User: I have a HEAT repeat protein from Bacteroidota, possibly just one domain of it, and an 82-residue minibinder.

Target: MENRKQIENKIQKNVEEFWKWAFKSSSKEEILNGEIDSPSFPNWQKIENNLEEAFRNLNFDELGNKTLDNIIFIIAQQWDIGIILNWFNKGGEEIGQLGMTELQLQRICERGVTTNLIDAKSQLAASLYKIENKEKAKELLLSYYKDEDEYIRRMSLNSLHKLGYQNINDLLLNSWDKNEEYERMICLQIWSEINEKEFIKYCEIAEKDERKYLREFAIKIKKEQE

Starting binder: MDREALRIGIAFVLKHPRNKPELVARFLASLDEDQREHVLYRLRKAGKRVEDVEAVLEEVVNPENEEEVMEVVEEVAEEEAA

This is the structural model for those sequences.
Amino acid sequence: MENRKQIENKIQKNVEEFWKWAFKSSSKEEILNGEIDSPSFPNWQKIENNLEEAFRNLNFDELGNKTLDNIIFIIAQQWDIGIILNWFNKGGEEIGQLGMTELQLQRICERGVTTNLIDAKSQLAASLYKIENKEKAKELLLSYYKDEDEYIRRMSLNSLHKLGYQNINDLLLNSWDKNEEYERMICLQIWSEINEKEFIKYCEIAEKDERKYLREFAIKIKKEQE
Amino acid sequence: MDREALRIGIAFVLKHPRNKPELVARFLASLDEDQREHVLYRLRKAGKRVEDVEAVLEEVVNPENEEEVMEVVEEVAEEEAA
Repeated sequence: MENRKQIENKIQKNVEEFWKWAFKSSSKEEILNGEIDSPSFPNWQKIENNLEEAFRNLNFDELGNKTLDNIIFIIAQQWDIGIILNWFNKGGEEIGQLGMTELQLQRICERGVTTNLIDAKSQLAASLYKIENKEKAKELLLSYYKDEDEYIRRMSLNSLHKLGYQNINDLLLNSWDKNEEYERMICLQIWSEINEKEFIKYCEIAEKDERKYLREFAIKIKKEQE
Repeated sequence: MDREALRIGIAFVLKHPRNKPELVARFLASLDEDQREHVLYRLRKAGKRVEDVEAVLEEVVNPENEEEVMEVVEEVAEEEAA
């Protein structure tokens, strides 16, 4: 309990130090959008040490929402993208490993459903397929898929595809109708692997699209399927 | 790739995405898929034109040998020093 409060306080101070440093050269909007030179922040090792202590010692069901939001903020700002989530290693039960447990990852991702930090939420969506509780992972990913940001929807679709979500075609049709260039590209990629009929139909549409990357991707992936 | 090289490369790409698009693309090619996709997302969100980088990235074979990877890292470090 006191150890928990001490660790929570250290993480809060880390986030305050980061904000103070970042405001010297950047606006709040730039910082929240990840549009800063985050590798230049001098105290990343201190942040990582404090997070490691939290993952080694704490039950995340007992953490305050502010601490979970601070952890999500750190995930969003970390220049070594994905390194914190890569601490996940099969529940941390392996001999000699210090890492994130499945329940800790799950709790962060549960809090992440409502975060506005796209840089963190995308990484959470991309990581959810790795948890062993596949039904919980699918449930969370379906919540992430509801995001207004196409990047979050794309990452959610990719993770749901990796999990073999059986109703994914309904989501792909919905994503196609949202008419975002990169989201349509992932629809084509997934259809190319699971549904030849839909792939052919939508690939022919995309080959004529005015948007260069979608059009060129459709041409490329059609050749790859030959 | 060692972590300090990764840090230097990420800082370079974020500061100079249009400068030396072949170098940027080769560095991005050395990243794992999730990191590469995320850096590209940040560049697009910041309004950076990345068309030249993406074109080169499609053509670049991933640096599979240690010498090729070290060459990219050294070139990035030289550009940061200048």

How does the binder sit?

Advisor: Every structure and effect on binding described here is inferred by computation, not measured. The binder's helix 1 lies against target Asp37, Pro39 and Trp79, with its Arg3 reaching target Glu48 and Asp80. Helix 3 runs across target Ile81, Asp119 and Tyr151, and helix 4 meets target Tyr213. Each variant mutates the binder and is compared with the best design so far.

User: What does p.Glu37Arg/p.Arg44Lys do?

Advisor: Glu37 forms a salt bridge with target Arg154, while Arg44 hydrogen-bonds to target Tyr182. The pair is predicted to be harmful, so the starting design stays. No reliable binding arrangement emerges. Replacing an acid with arginine opposite Arg154 could turn attraction into repulsion, though Lys44 may contribute.

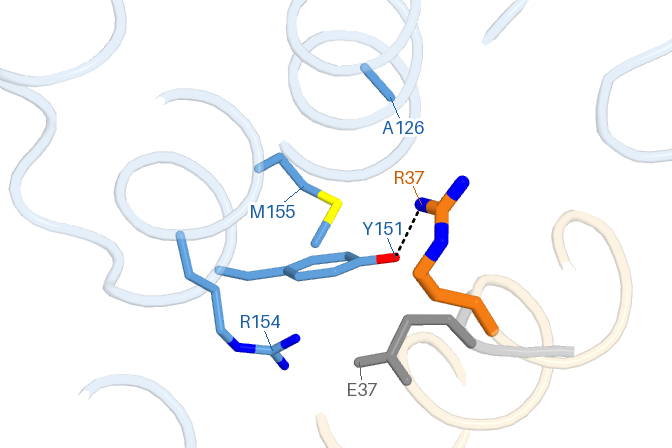
Position 37 in p.Glu37Arg near target Tyr151 and Arg154, with the old side chain gray, the new one orange and target residues blue. Dashes in these pictures mark polar contacts in a single prediction; the text goes by what most predictions agree on, which may be fewer bonds.

User: How about p.Lys45Arg/p.Ala55Tyr?

Advisor: Lys45 only grazes target Asn33 and Asp119, and Ala55 has no lasting contact. This variant scores above the start, and both mutations carry forward. Arg45 hydrogen-bonds to the Asn33 backbone and pairs with Asp119, although binder His38 loses its hydrogen bond to that acid. Tyr55 merely brushes target Lys212 and Tyr213, so arginine's broad, charged tip is the likelier source of the gain.

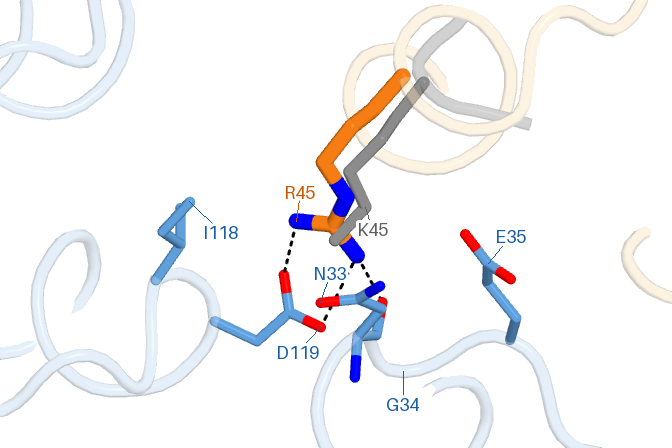
The site of p.Lys45Arg, with target Asn33 and Asp119.

User: And p.His38Phe/p.Tyr55Ala?

Advisor: His38 rests against target Ile81 and Asp119 and hydrogen-bonds to target Tyr151; Tyr55 hardly meets the target. The combination is predicted to be severely damaging. The binder cannot be placed with confidence. Since alanine at 55 simply restores the starting residue, suspicion falls on phenylalanine, whose ring cannot hydrogen-bond as histidine's does.

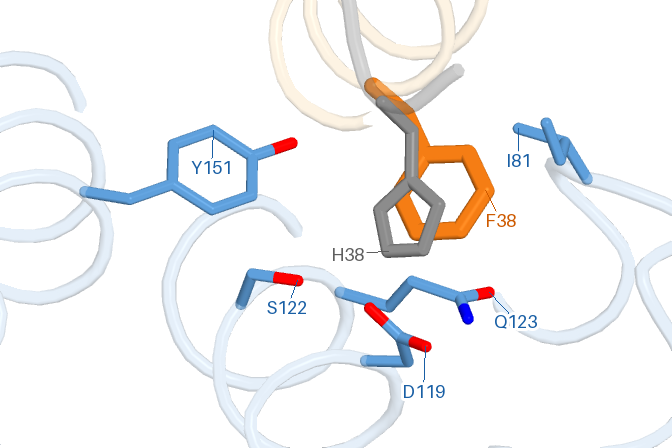
A view of p.His38Phe among target Ile81, Asp119 and Tyr151.

User: What happens with p.His38Ala/p.Tyr41Phe?

Advisor: Alongside His38, this changes Tyr41, which leans on target Ile118 and Tyr151 and hydrogen-bonds to target Asp149. It scores below the best design so far. Ala38 touches only target Ile81, while Phe41 keeps the packing but lacks the hydroxyl for Asp149. Losing either polar group could account for the decline.

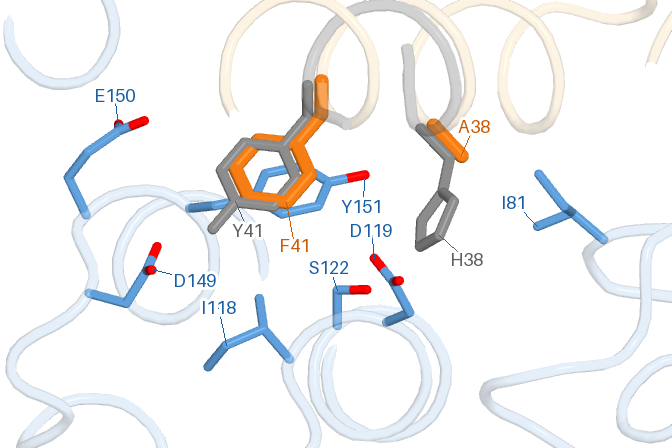
Both p.His38Ala and p.Tyr41Phe, near target Ile81, Asp149 and Tyr151.

User: What about p.Tyr41Arg/p.Glu54Phe?

Advisor: Tyr41 has the contacts just described, and Glu54 hydrogen-bonds to target Tyr182 and Tyr213. The mutations together are predicted to be very harmful. With no dependable model of the complex, the cause is uncertain. Arginine might be repelled by nearby target Arg154, or phenylalanine might be too bulky at 54.

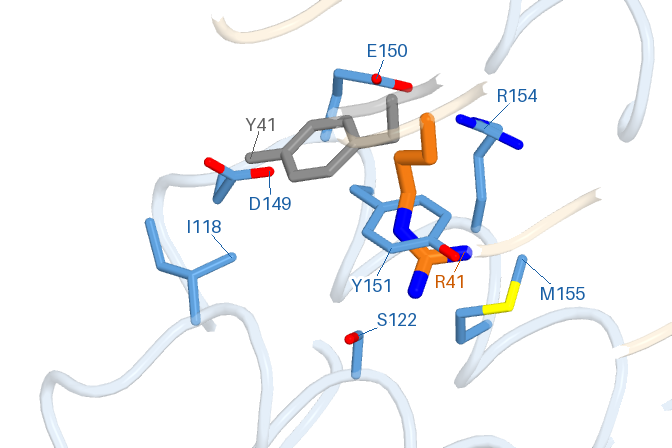
The p.Tyr41Arg variant overlaid on the earlier design's pose, near target Asp149, Tyr151 and Arg154.

User: How does p.Tyr41His/p.Tyr55Asp fare?

Advisor: Tyr41 sits against target Ile118 and Tyr151, while Tyr55 skims target Lys212 and Tyr213. This pair is predicted to be advantageous, and both are kept. His41 retains a ring against Tyr151, and Asp55 forms a salt bridge with Lys212 and a hydrogen bond with Tyr213. Binder Arg45 also settles against Ile118, though some hydrogen bonds elsewhere disappear. An acid facing lysine plausibly helps, but the mutations cannot be credited separately.

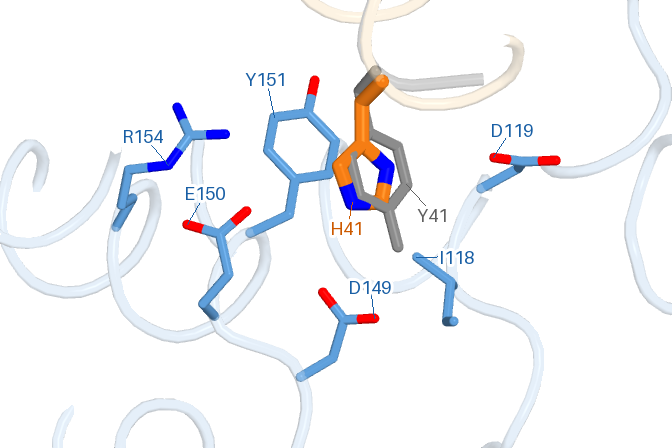
The surroundings of p.Tyr41His, including target Ile118, Asp149 and Tyr151.

User: And p.Ala11Ser/p.Ser30Leu?

Advisor: Ala11 lies against target Pro39, and Ser30, in helix 2, makes no steady contact. The variant scores above the best design so far and takes its place. Ser11 stays against Pro39 and adds a hydrogen bond to target Asp37, so a small hydroxyl seems to suit this spot. Leu30 remains off the interface, though it could act through the binder's fold.

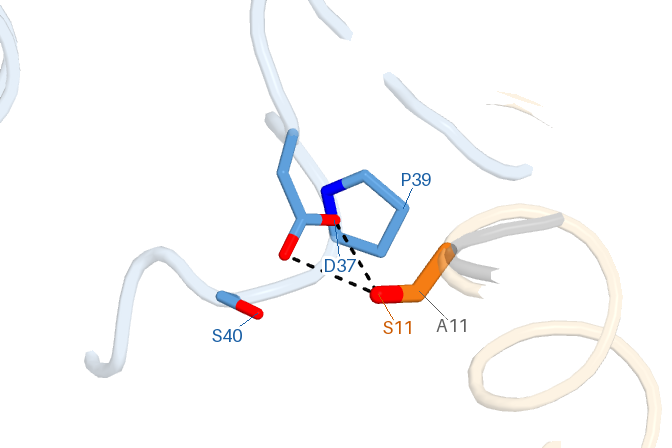
Position 11 in p.Ala11Ser, beside target Asp37 and Pro39.

User: What comes of p.Arg42Gln/p.Arg45Lys?

Advisor: Both arginines form salt bridges with target Asp119. Arg42 also hydrogen-bonds to the target backbone at Gly34 and Ile36, and Arg45 engages target Asn33 and Ile118. The variant scores far below the best design so far. Gln42 scarcely reaches Gly34 or Asp119. Lys45 keeps the salt bridge and its bond to the Asn33 backbone, but loses the packing. Removing a positive charge from this acidic site is probably costly.

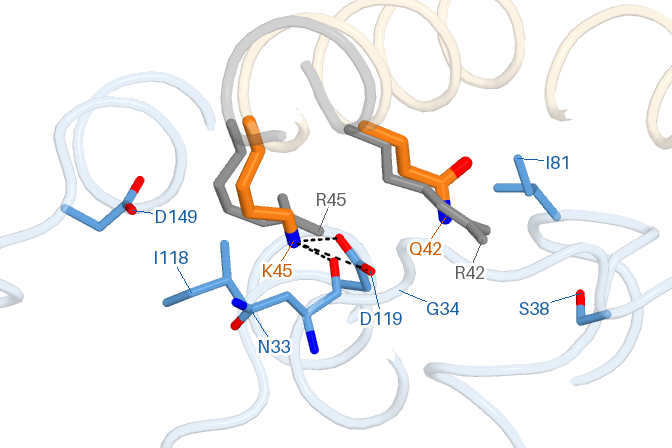
The pair p.Arg42Gln and p.Arg45Lys, with target Asn33, Gly34 and Asp119.

User: What about p.Arg3Tyr/p.Arg7Lys, in helix 1?

Advisor: Arg3 pairs with target Glu48 and Asp80 and lies along target Trp79. Arg7 touches Trp79 and target Pro39, hydrogen-bonding to the proline's backbone. The prediction is that this is highly damaging. Tyr3 rests on target Trp87 instead and makes no salt bridges, while Lys7 keeps its packing without the hydrogen bond. The lost charge at 3 looks like the larger problem.

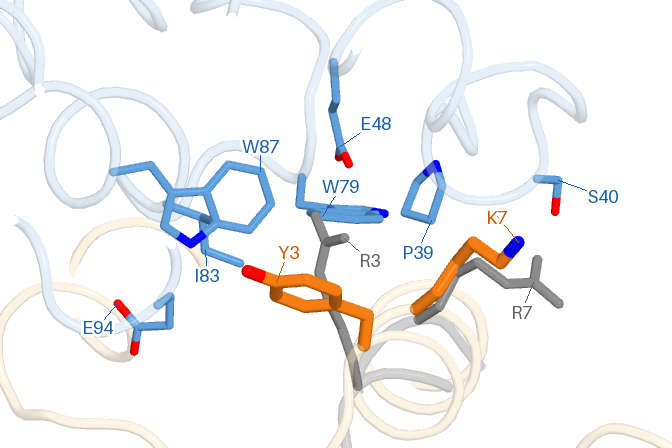
A view of p.Arg3Tyr and p.Arg7Lys, with target Pro39, Glu48, Trp79 and Trp87.

User: How does p.Leu6Lys/p.Asp32Pro compare?

Advisor: Leu6 contacts target Trp79, while Asp32 sits in a loop without a target partner. These are predicted to be harmless but no improvement, so neither is kept. Lys6 still lies against Trp79 and adds a salt bridge to target Asp80; Pro32 makes no contact. Lysine's hydrocarbon stem can apparently stand in for leucine.

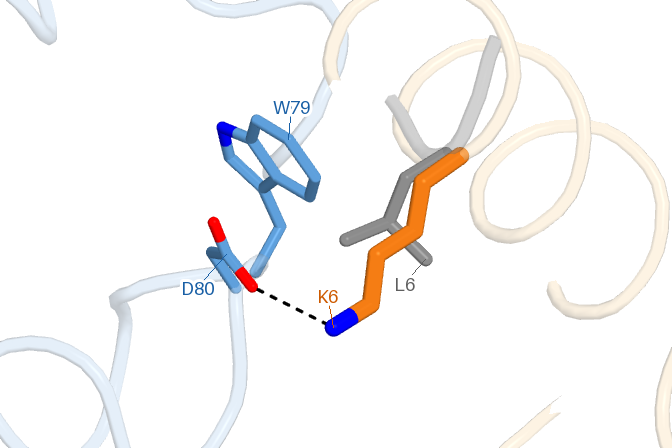
The site of p.Leu6Lys, next to target Trp79 and Asp80.

User: And p.Arg44Val/p.Glu51Gln?

Advisor: Arg44 rests on and hydrogen-bonds to target Tyr182, despite the like charge of target Arg154 nearby. Glu51 bonds to target Tyr213 through its own backbone. The variant is predicted to be harmful. Gln51 still hydrogen-bonds to Tyr213, but Val44 loses touch with the target. Valine is probably too short, and binder His41 also loses a hydrogen bond to target Asp149.

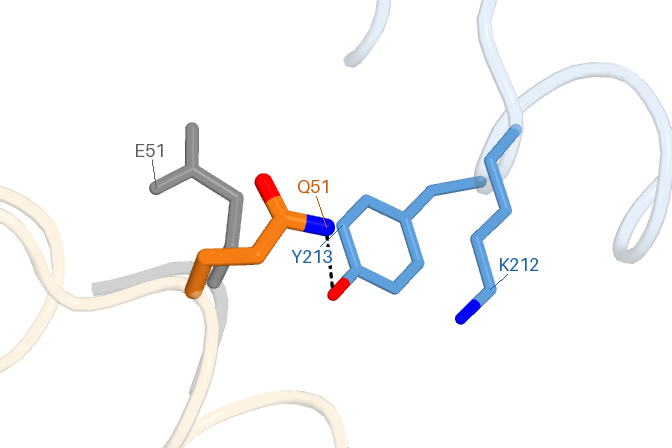
Position 51 in p.Glu51Gln, with target Lys212 and Tyr213.

User: What does p.Leu6Lys/p.His38Phe give?

Advisor: Leu6 touches target Trp79. His38 now nestles among target Ile81, Asp119 and Gln123, its backbone bonded to target Tyr151. This scores below the best design so far. Lys6 again pairs with target Asp80, while Phe38 keeps the packing but loses the Tyr151 bond. Because Lys6 is tolerated alongside Pro32, phenylalanine is the likely liability.

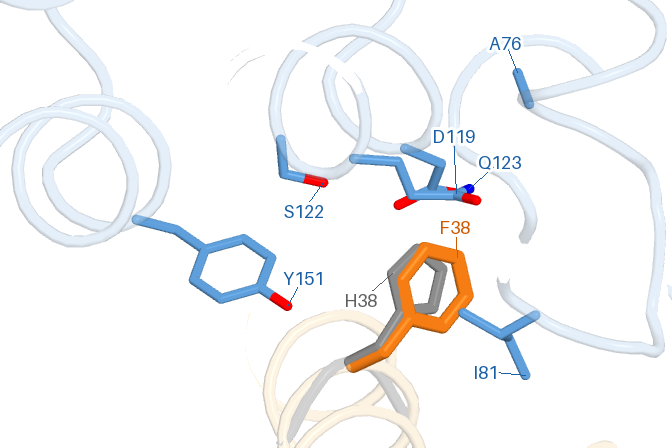
The p.His38Phe side chains among target Ile81, Asp119, Gln123 and Tyr151.

User: And p.Leu6Lys/p.Arg18Asp?

Advisor: Leu6 has its Trp79 contact on the target, and the loop residue Arg18 has no steady partner. The pair is predicted to be tolerated, without a gain, and is not carried forward. Asp18 stays clear of the target, and Lys6 once more bridges to target Asp80. That extra salt bridge seems to add little, perhaps because binder Arg3 already pairs with the same acid.

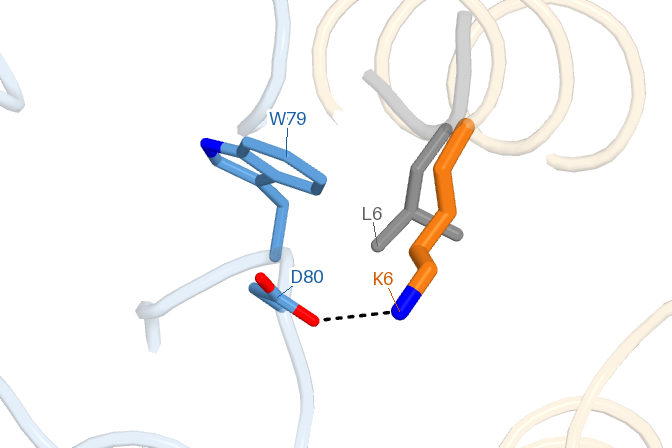
Target Trp79 and Asp80 beside p.Leu6Lys.

User: How about p.Arg3Asn/p.Lys15His?

Advisor: Arg3 spans target Glu48 and Asp80, and Lys15 forms a salt bridge with target Asp37. The result scores far below the best design so far. Asn3 hydrogen-bonds to Glu48 and His15 to Asp37, but the salt bridges are gone. Binder Leu6 and Arg7 also leave target Trp79, suggesting that helix 1 shifts without the positive charges at its ends.

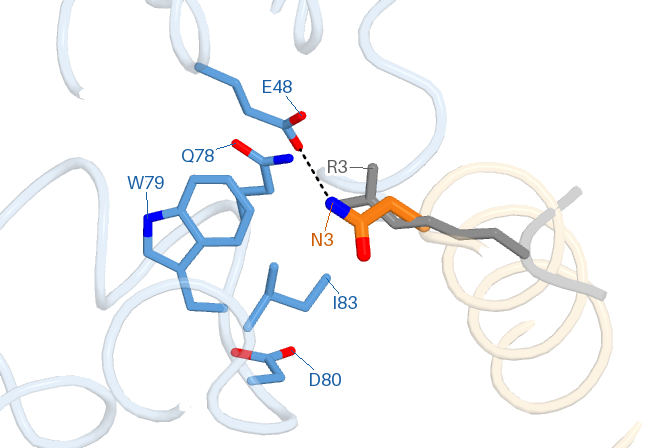
A view of p.Arg3Asn near target Glu48, Trp79, Asp80 and Ile83.

User: What happens with p.Ser11Ala/p.His38Phe?

Advisor: Ser11 hydrogen-bonds to target Asp37, and His38 occupies its site by target Ile81, Asp119 and Tyr151. This is predicted to be very harmful. Ala11 keeps only the contact with target Pro39, and Phe38 again lacks the Tyr151 bond. The drop is larger than with Phe38 and Lys6, which hints that the serine hydroxyl matters.

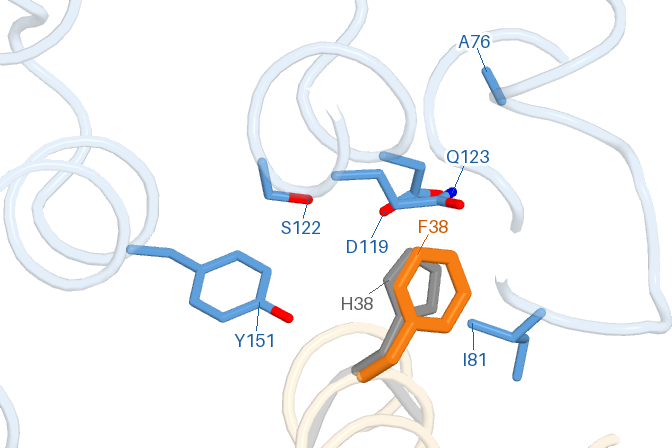
Position 38 in p.His38Phe, with target Ile81, Asp119 and Tyr151.

User: And p.His38Asn/p.Glu54Val?

Advisor: His38 fits against target Ile81, Asp119 and Gln123, while Glu54 hydrogen-bonds to target Tyr182 and lies against target Tyr213. The variant scores about level with the best design so far, which stays. Asn38 preserves the backbone bond to target Tyr151 and hydrogen-bonds to target Ser122 and the Asp119 backbone. Val54 keeps only the Tyr213 contact. Position 38 thus seems to need polarity more than a ring.

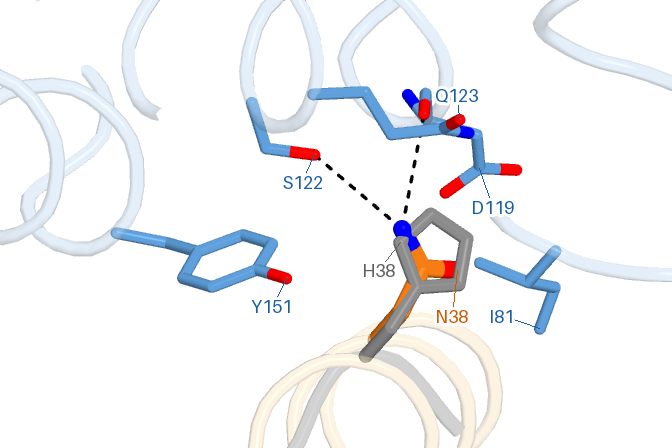
The site of p.His38Asn, with target Asp119, Ser122 and Tyr151.

User: What about p.Val39Glu/p.Glu51Ala?

Advisor: Val39 just brushes target Ile81, and Glu51's backbone bonds to target Tyr213. The pair is predicted to be damaging. Glu39 makes no steady contact, Ala51 only grazes Tyr213, and binder His38 loses its hold on target Gln123 and Tyr151. Helix 3 may be seated differently, but the contacts do not single out a cause.

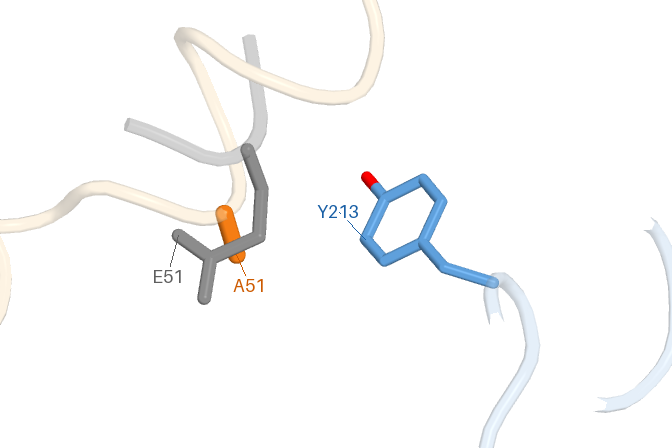
Target Tyr213 beside p.Glu51Ala.

User: How does p.Arg7Gln/p.Arg42Lys do?

Advisor: Arg7 contacts target Pro39 and Trp79, while Arg42 links target Asp119 with the target backbone at Gly34 and Ile36. These mutations are predicted to be harmless, though no better, and are not kept. Gln7 reproduces the packing and the Pro39 backbone bond. Lys42 retains the salt bridge and the Gly34 bond. Charge therefore appears dispensable at 7 but, given the Gln42 variant, valuable at 42.

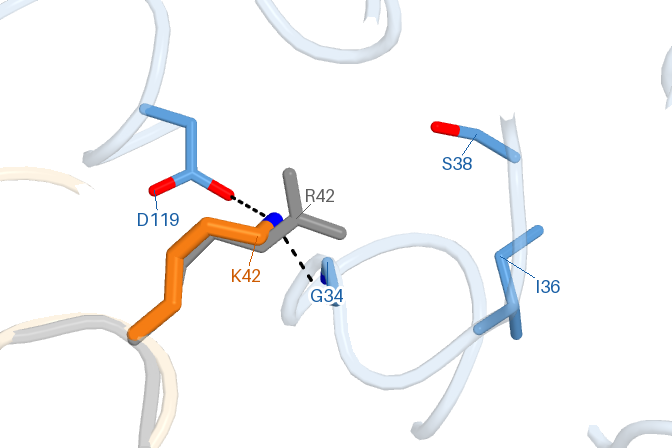
A view of p.Arg42Lys with target Gly34, Ile36 and Asp119.

User: Which design is best overall, and what does this target want?

Advisor: The best carries p.Ala11Ser/p.Ser30Leu/p.Tyr41His/p.Lys45Arg/p.Ala55Asp. It scores far above the start, with a confidently predicted interface.

Final binder: MDREALRIGISFVLKHPRNKPELVARFLALLDEDQREHVLHRLRRAGKRVEDVEDVLEEVVNPENEEEVMEVVEEVAEEEAA

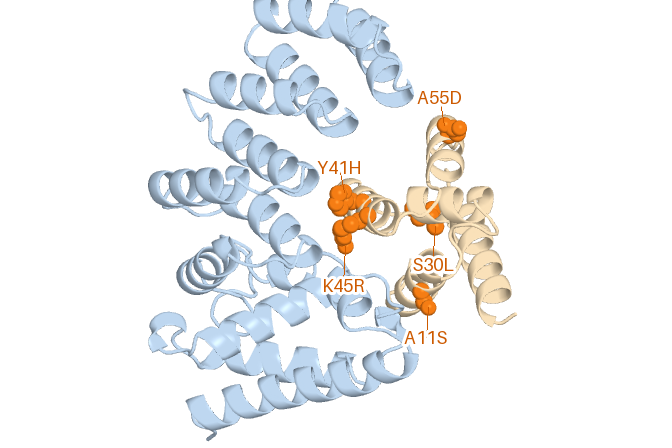
The whole final complex, with the target pale blue, the binder pale orange and side chains that differ from the start as orange spheres.

Because the mutations come in pairs, preferences at single positions remain inferences. On binder helix 1, the predictions favor positive charges facing the target's acids: Arg3 at Glu48 and Asp80, and Lys15 at Asp37. Between them, positions 6 and 7 need side chains that can lie along target Trp79, and serine at 11 offers target Asp37 a hydrogen bond.

On helix 3, they favor arginine or lysine at 42 and arginine at 45, both facing target Asp119. Position 38 suits polar histidine or asparagine, and 41 suits histidine against target Tyr151. Glu37 complements target Arg154, and Arg44 reaches target Tyr182. On helix 4, Asp55 meets target Lys212 and Tyr213.

The predictions argue against removing the positive charges at 3, 15 or 42, placing phenylalanine or alanine at 38, shortening 44, or putting arginine at 37 or 41, close to target Arg154.